Student: What are we starting from?

Tutor: A 65-residue minibinder against an NAD(P)-binding domain-containing protein from Weeksellaceae. All structures and binding changes here come from a computational model, not from measurement.

Student: So here is the target: MKNVTLIGASGFVGTAILNELLAKGHRVTAVVRNPEKISASSPNLSVVKADVADTNALVDACKGKDAVISAYNPGWSNPNIYEETLRNYPLILDAVKKSGVKRLLCVGGAGTLFCAPGLRWLTRALSLMPSWEVFGHWASSI

And the starting binder: SNRALVVRVPDGMEIFFLFNGDGPLAAAASDEEELSLPDAEKALESEDDRELFSIPVKAVRSLLQ

Here is the predicted structure of the unmutated complex.
Amino acid sequence: MKNVTLIGASGFVGTAILNELLAKGHRVTAVVRNPEKISASSPNLSVVKADVADTNALVDACKGKDAVISAYNPGWSNPNIYEETLRNYPLILDAVKKSGVKRLLCVGGAGTLFCAPGLRWLTRALSLMPSWEVFGHWASSI
Amino acid sequence: SNRALVVRVPDGMEIFFLFNGDGPLAAAASDEEELSLPDAEKALESEDDRELFSIPVKAVRSLLQ
């Protein structure tokens, strides 16, 4: 049994991940903007209402956990999906780093055009953030 | 095919981006360590890490099938 924070738990992928985590007997803290979208019910599930842009709330939800899984997606029907992804993903990564958790798994739609360009830009944008200044240098040396 | 992009940061955190290799991300990953999902699972150091990694992999596969 592990304690896992799941960001984006009410989304298409997030719901599938949530159900698999609970089926395997893990404790899950689900971070969602809209808790009523979570239909799962389990003694192992805690639901936290938070916007991913609320860094302090995100850090608090992630502190002390074994891992964080992010299925964050602003919504494929959102006309600003790329702009919101580019704004919010750095905030998610920063919150997880500040929480001290050493395992972060991000699920992106690598087979979709909407995620692939944003993911490349996100990697470059993270290299320019103060809390991640070494990120781009270290990543490029791999 | 399904792939992972592994990004390592100096504080010992590893970030795994799980993706289907059909998109522009595969071209964008030239500066990062890109592994197939089975190879990424083998590269993880502990059984606990492999088990945690398998969860989003299984979830994504069920949605893409």

How does it sit?

Tutor: The binder's second strand pairs with the target strand carrying L104 and C106, through backbone hydrogen bonds from E14, F16 and L18. Its second helix lies along the target helix running from F12 to K24. Binder residues D48, D49 and K58 form salt bridges with target K2, R103 and E20, respectively.

Student: Take F53I, in that binder helix. The phenylalanine rests against the target's L105.

Tutor: It is predicted to impair binding, and no reliable pose emerges. Isoleucine is smaller and branches near the backbone, so it may fill that space poorly. We keep F53.

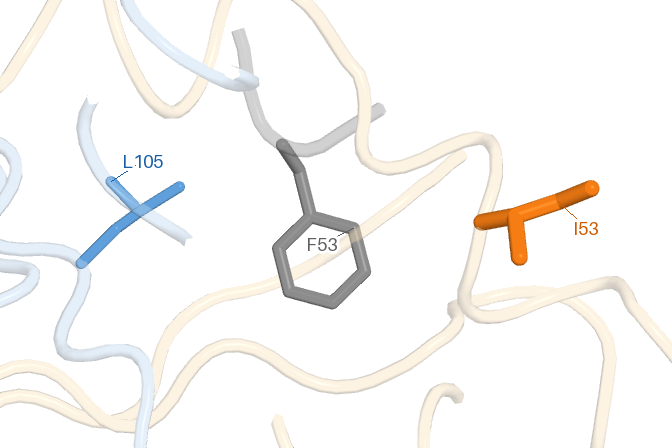
F53I overlaid on the earlier pose near L105, with the old side chain gray, the new one orange and target residues blue. In every panel, a dashed line is a polar contact in that particular model; only those that persist from model to model count as bonds in the text.

Student: What about S54P? The serine has no lasting target contact.

Tutor: This scores below the starting design, with no dependable placement. Proline lacks the backbone hydrogen that a helix needs, so it probably distorts this one. S54 stays.

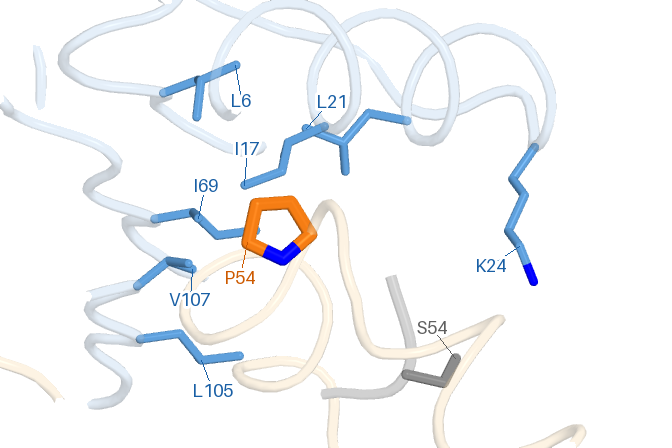
S54P overlaid on the earlier pose, with target residues including I17, L21 and L105.

Student: And V9Q with P56L? V9, on the first strand, has no steady partner, while P56 touches target I17 and L105.

Tutor: The pair is predicted to boost binding greatly, making this the best design so far. The pose shifts. Q9 hydrogen-bonds to target K97, and L56 reaches target I69 as well as I17 and L105. Binder D11 gains a salt bridge to target K102, though L52 and F53 lose their contacts with target K2 and L105. Leucine plausibly improves both the helix and its hydrophobic packing, but the two mutations' effects cannot be separated.

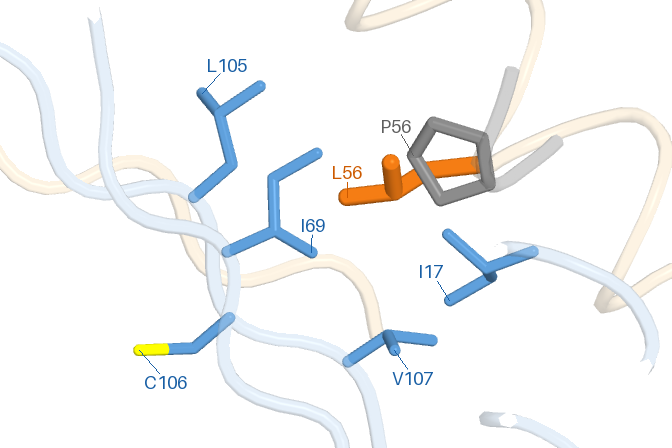
P56L with target I17, I69 and L105.

Student: What does A28V do, at a loop position with no regular target contact?

Tutor: Predicted binding is essentially unchanged. The pose moves somewhat, but valine finds no partner either, so A28 remains.

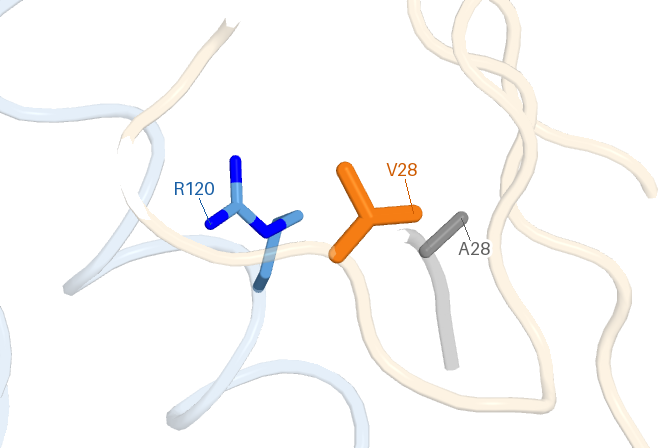
A28V near target R120.

Student: Suppose we combine D22H and A26I in that loop. D22 has no steady contact, and A26 just grazes target A125.

Tutor: They are predicted to destabilize the complex severely, and the model cannot place the binder reliably. Losing a charge or adding bulk might disturb the loop, but either mutation could be responsible. Both are dropped.

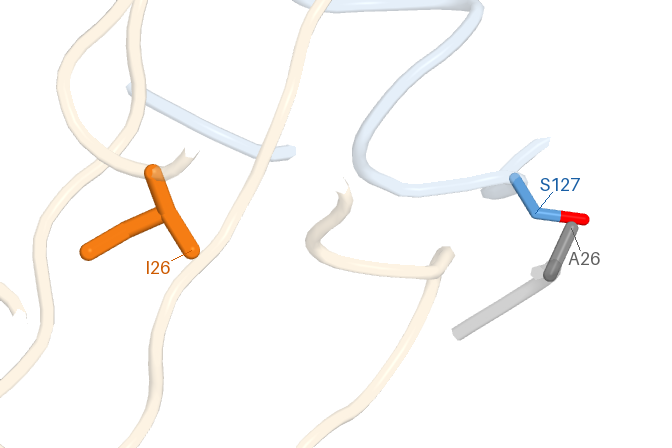
A26I overlaid on the earlier pose, near target S127.

Student: How about L44A? This loop leucine leans on the target's R103.

Tutor: The predicted effect is strongly negative, with no trustworthy pose. Leucine probably covers the hydrocarbon part of the arginine and may support the binder's own fold. Alanine is short for either job, so we keep L44.

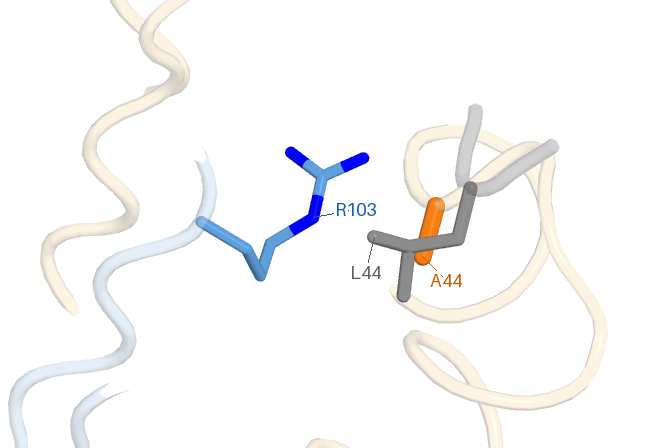
L44A overlaid on the earlier pose, beside target R103.

Student: Nearby is S46D, where the serine has no consistent target contact.

Tutor: That is predicted to improve binding and is carried forward. D46 forms a salt bridge with target K2. The likely benefit is a negative charge within reach of that lysine.

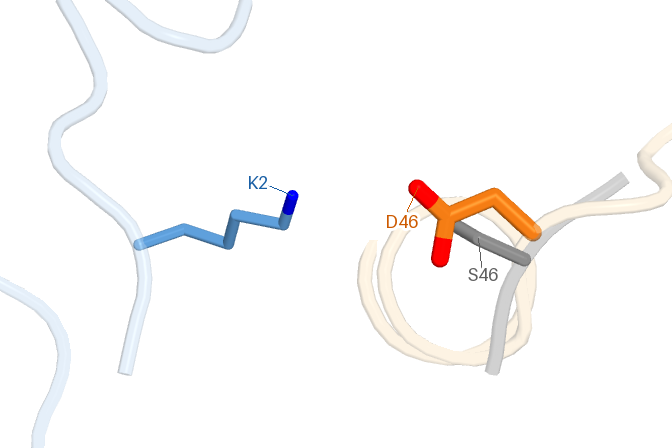
S46D with target K2.

Student: What happens with Q9A plus F16Y? Q9 now only brushes target K97. F16 makes backbone bonds to target L104 and C106 and packs against L105.

Tutor: This scores below the best design so far and adopts a different pose. A9 just skims target I142. Y16 keeps the backbone bond to C106, loses the one to L104, and meets target L122, T123 and L126, hydrogen-bonding to T123. Those contacts may not make up for weaker strand pairing, though neither mutation can be singled out. Neither is kept.

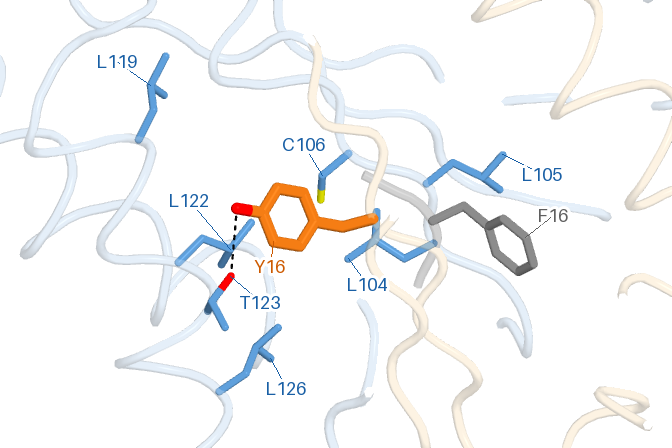
F16Y with target residues including L104, C106, L122, T123 and L126.

Student: And P24S, at a loop proline with no steady hold on the target?

Tutor: It is predicted to diminish binding, and the binder sits differently. Serine gains no contact. Perhaps proline's rigidity holds the loop in a useful shape. P24 stays.

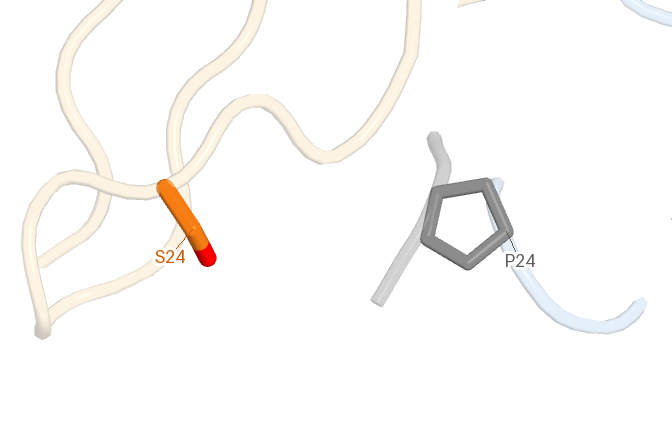
P24S, with the old binder overlaid on the new pose and no target residue close enough to draw.

Student: Consider N20I, on the pairing strand. The asparagine has no stable target partner.

Tutor: The predicted effect is negative, so N20 is retained. I20 packs against target W138 and makes a backbone bond to G108, but the pose shifts and binder V60 loses target V107. The local gains may come at the expense of the helix's fit.

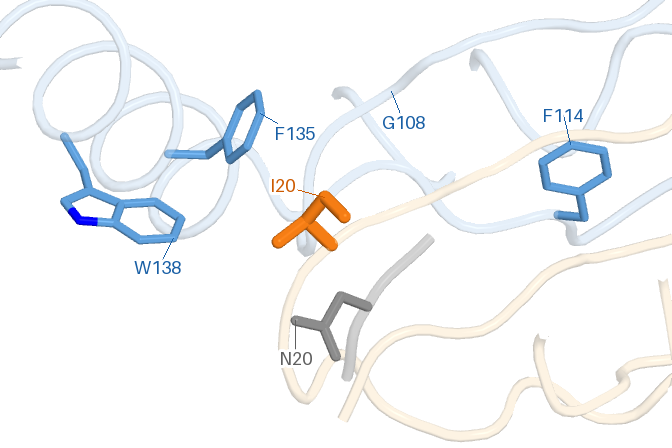
N20I with target G108, F114, F135 and W138.

Student: What of L52T? That helix leucine now nestles against target V4 and H26.

Tutor: It is predicted to impair binding sharply, leaving no convincing pose. Threonine is shorter, more polar and less suited to helices, so it probably cannot fill this largely hydrophobic patch. We keep L52.

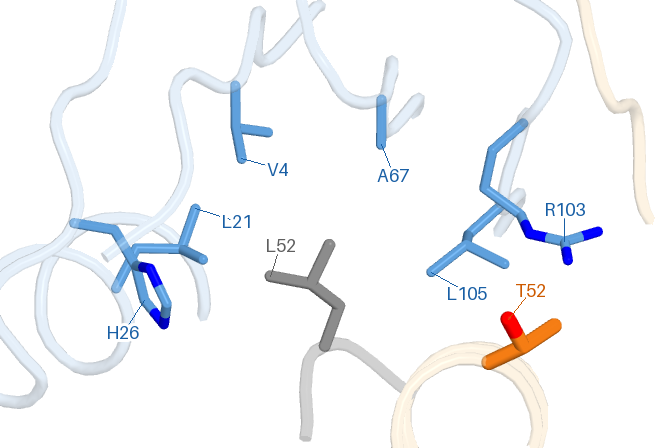
L52T overlaid on the earlier pose, with target residues including V4, L21 and H26.

Student: How does N20K fare, replacing that same unengaged asparagine?

Tutor: It is predicted to stabilize the complex and becomes the best design so far. The pose shifts, K20 lightly touches target W138, and binder A59 loses target I17. These contacts do little to explain the gain.

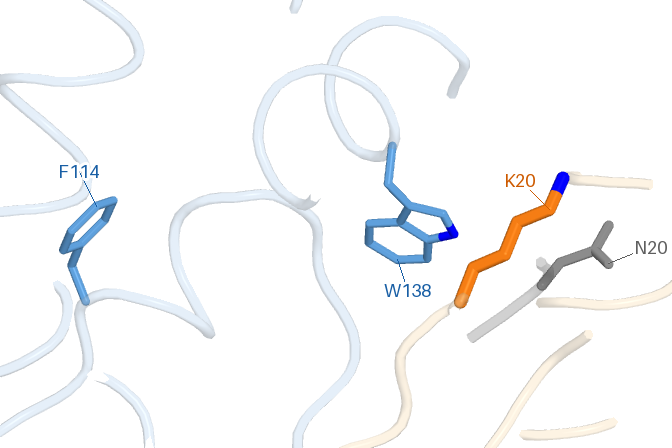
N20K with target F114 and W138.

Student: And A27M? The loop alanine makes no sustained target contact.

Tutor: This scores far below the best design so far, and its placement is uncertain. A long side chain might crowd the loop, but there are no contacts to confirm that. A27 remains.

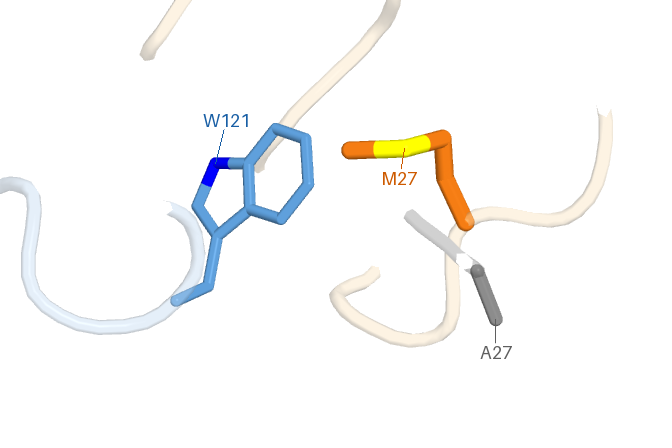
A27M overlaid on the earlier pose, near target W121.

Student: What about K20R, given the lysine's light contact with target W138?

Tutor: It is predicted to diminish binding greatly, so K20 stays. R20 grazes target L113 instead. Binder A59 regains target I17, but D11 loses its salt bridge to target K102. With lysine favored over asparagine, isoleucine and arginine, side-chain shape may matter here; positive charge alone cannot explain the pattern.

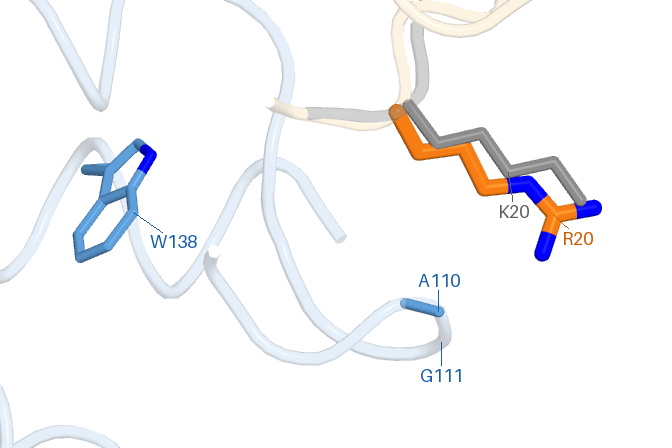
K20R with target A110, G111 and W138.

Student: Take I15V, on the pairing strand, where isoleucine contacts target L104.

Tutor: The predicted effect is positive, and V15 is carried forward. It still touches L104, while binder V7 and Q9 gain target L126, and F17 gains target L93. Valine suits strands, and being slightly smaller may let the surrounding surfaces settle closer.

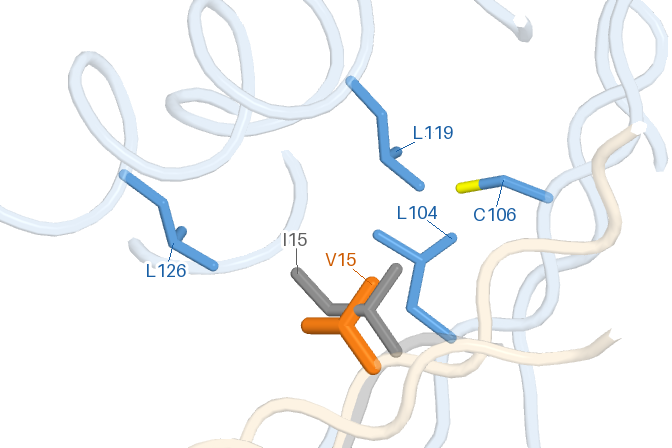
I15V with target L104, C106, L119 and L126.

Student: What if P24S comes with L63A? P24 has no steady contact, and L63, in the second helix, lies against target F12 and V13.

Tutor: The pair is predicted to impair binding and is set aside. The pose differs, with S24 unengaged and A63 still touching F12 and V13. P24S alone also changed the pose and lowered predicted binding, so the cost cannot be pinned on L63A.

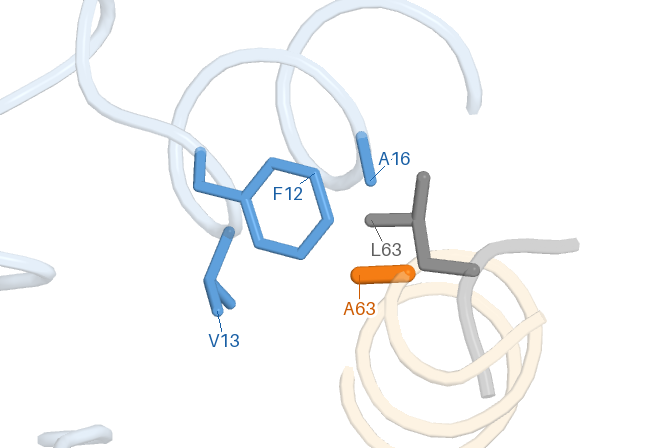
L63A with target F12, V13 and A16.

Student: And P24S with R61K in the second helix? Neither original residue holds a target contact.

Tutor: That is predicted to destabilize the complex substantially, so neither is kept. The pose differs again, and neither new residue finds a partner. The contacts do not explain the size of the drop.

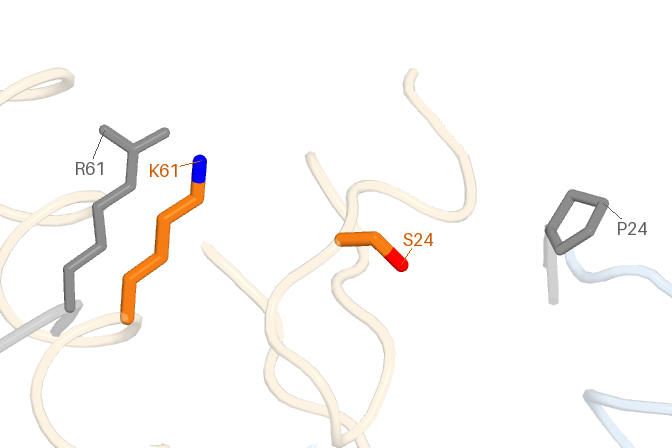
P24S and R61K, with the old binder overlaid on the new pose and no target residue close enough to draw.

Student: How about P38E, in the first helix, with no regular target contact there?

Tutor: It scores about level with the best design so far, so P38 remains. E38 has no partner either, and binder F17 picks up target T123 without a clear benefit.

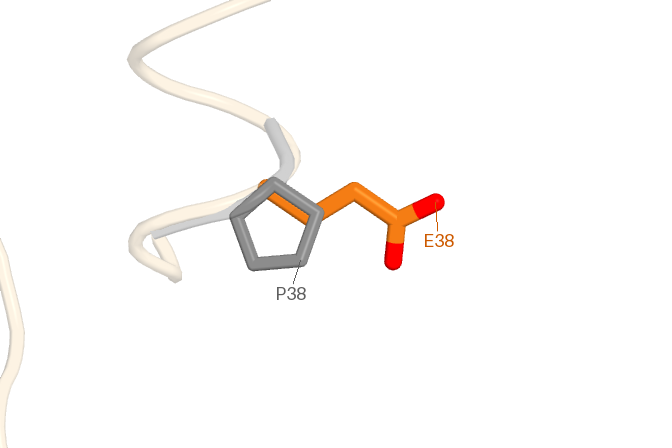
P38E, with no target residue close enough to draw.

Student: What does P24S do alongside D31N? Both are loop positions without steady target contacts.

Tutor: The predicted effect is strongly negative, and both are dropped. Neither new residue engages the target, and the pose differs. Every design containing S24 sits differently, which suggests a structural role for proline, but D31N's share is unknown.

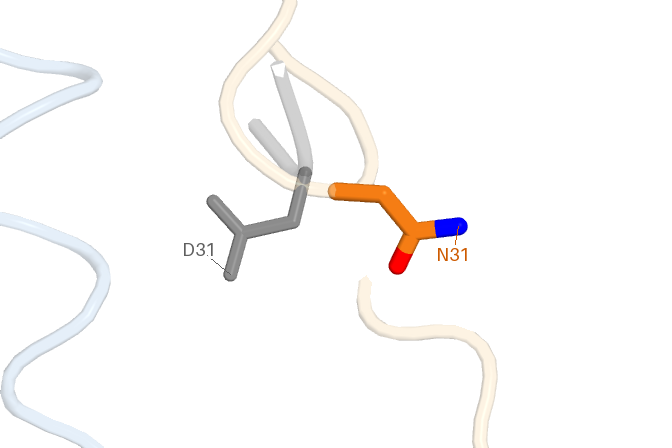
D31N, with the old binder overlaid on the new pose and no target residue close enough to draw.

Student: Which design is best overall?

Tutor: The one carrying V9Q, I15V, N20K, S46D and P56L. Its predicted binding is far above the start's, and its interface is modelled with confidence: SNRALVVRQPDGMEVFFLFKGDGPLAAAASDEEELSLPDAEKALEDEDDRELFSILVKAVRSLLQ

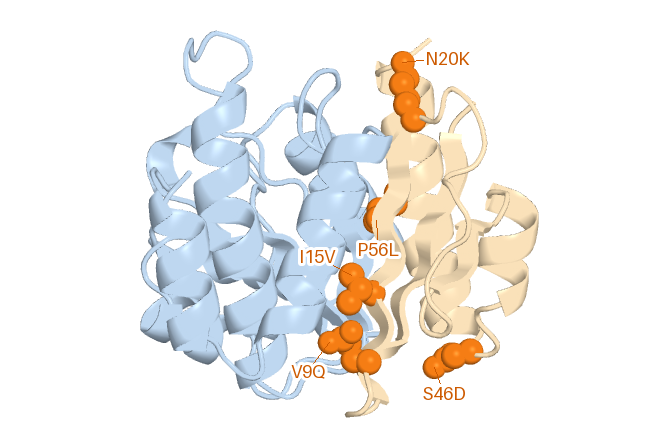
The final complex, with the target pale blue, the binder pale orange and the mutated side chains as orange spheres.

Student: So what does this target want from a binder?

Tutor: The predictions favor a strand that pairs with target L104 and C106, backed by hydrophobic side chains: binder M13, a compact V15, and aromatic F16, F17 and F19. The last two reach target F114 and L119. Alongside it, they favor a helix whose L52, I55, L56, V60 and L63 cover target V4, I17, I69, V107 and F12.

Around the edges, they favor complementary charges. Binder D11 meets target K97, E14 and D49 meet R103, D46 meets K2, E32 meets R120, and K58 meets E20. Binder Q9 adds a hydrogen bond to target K97, and lysine is the preferred residue among those tried at binder position 20.

They disfavor shrinking binder L44, L52 or F53, putting proline at 54, enlarging A27 to methionine, and replacing P24 with serine. Even positions with no target contact can matter, probably by holding the binder in shape.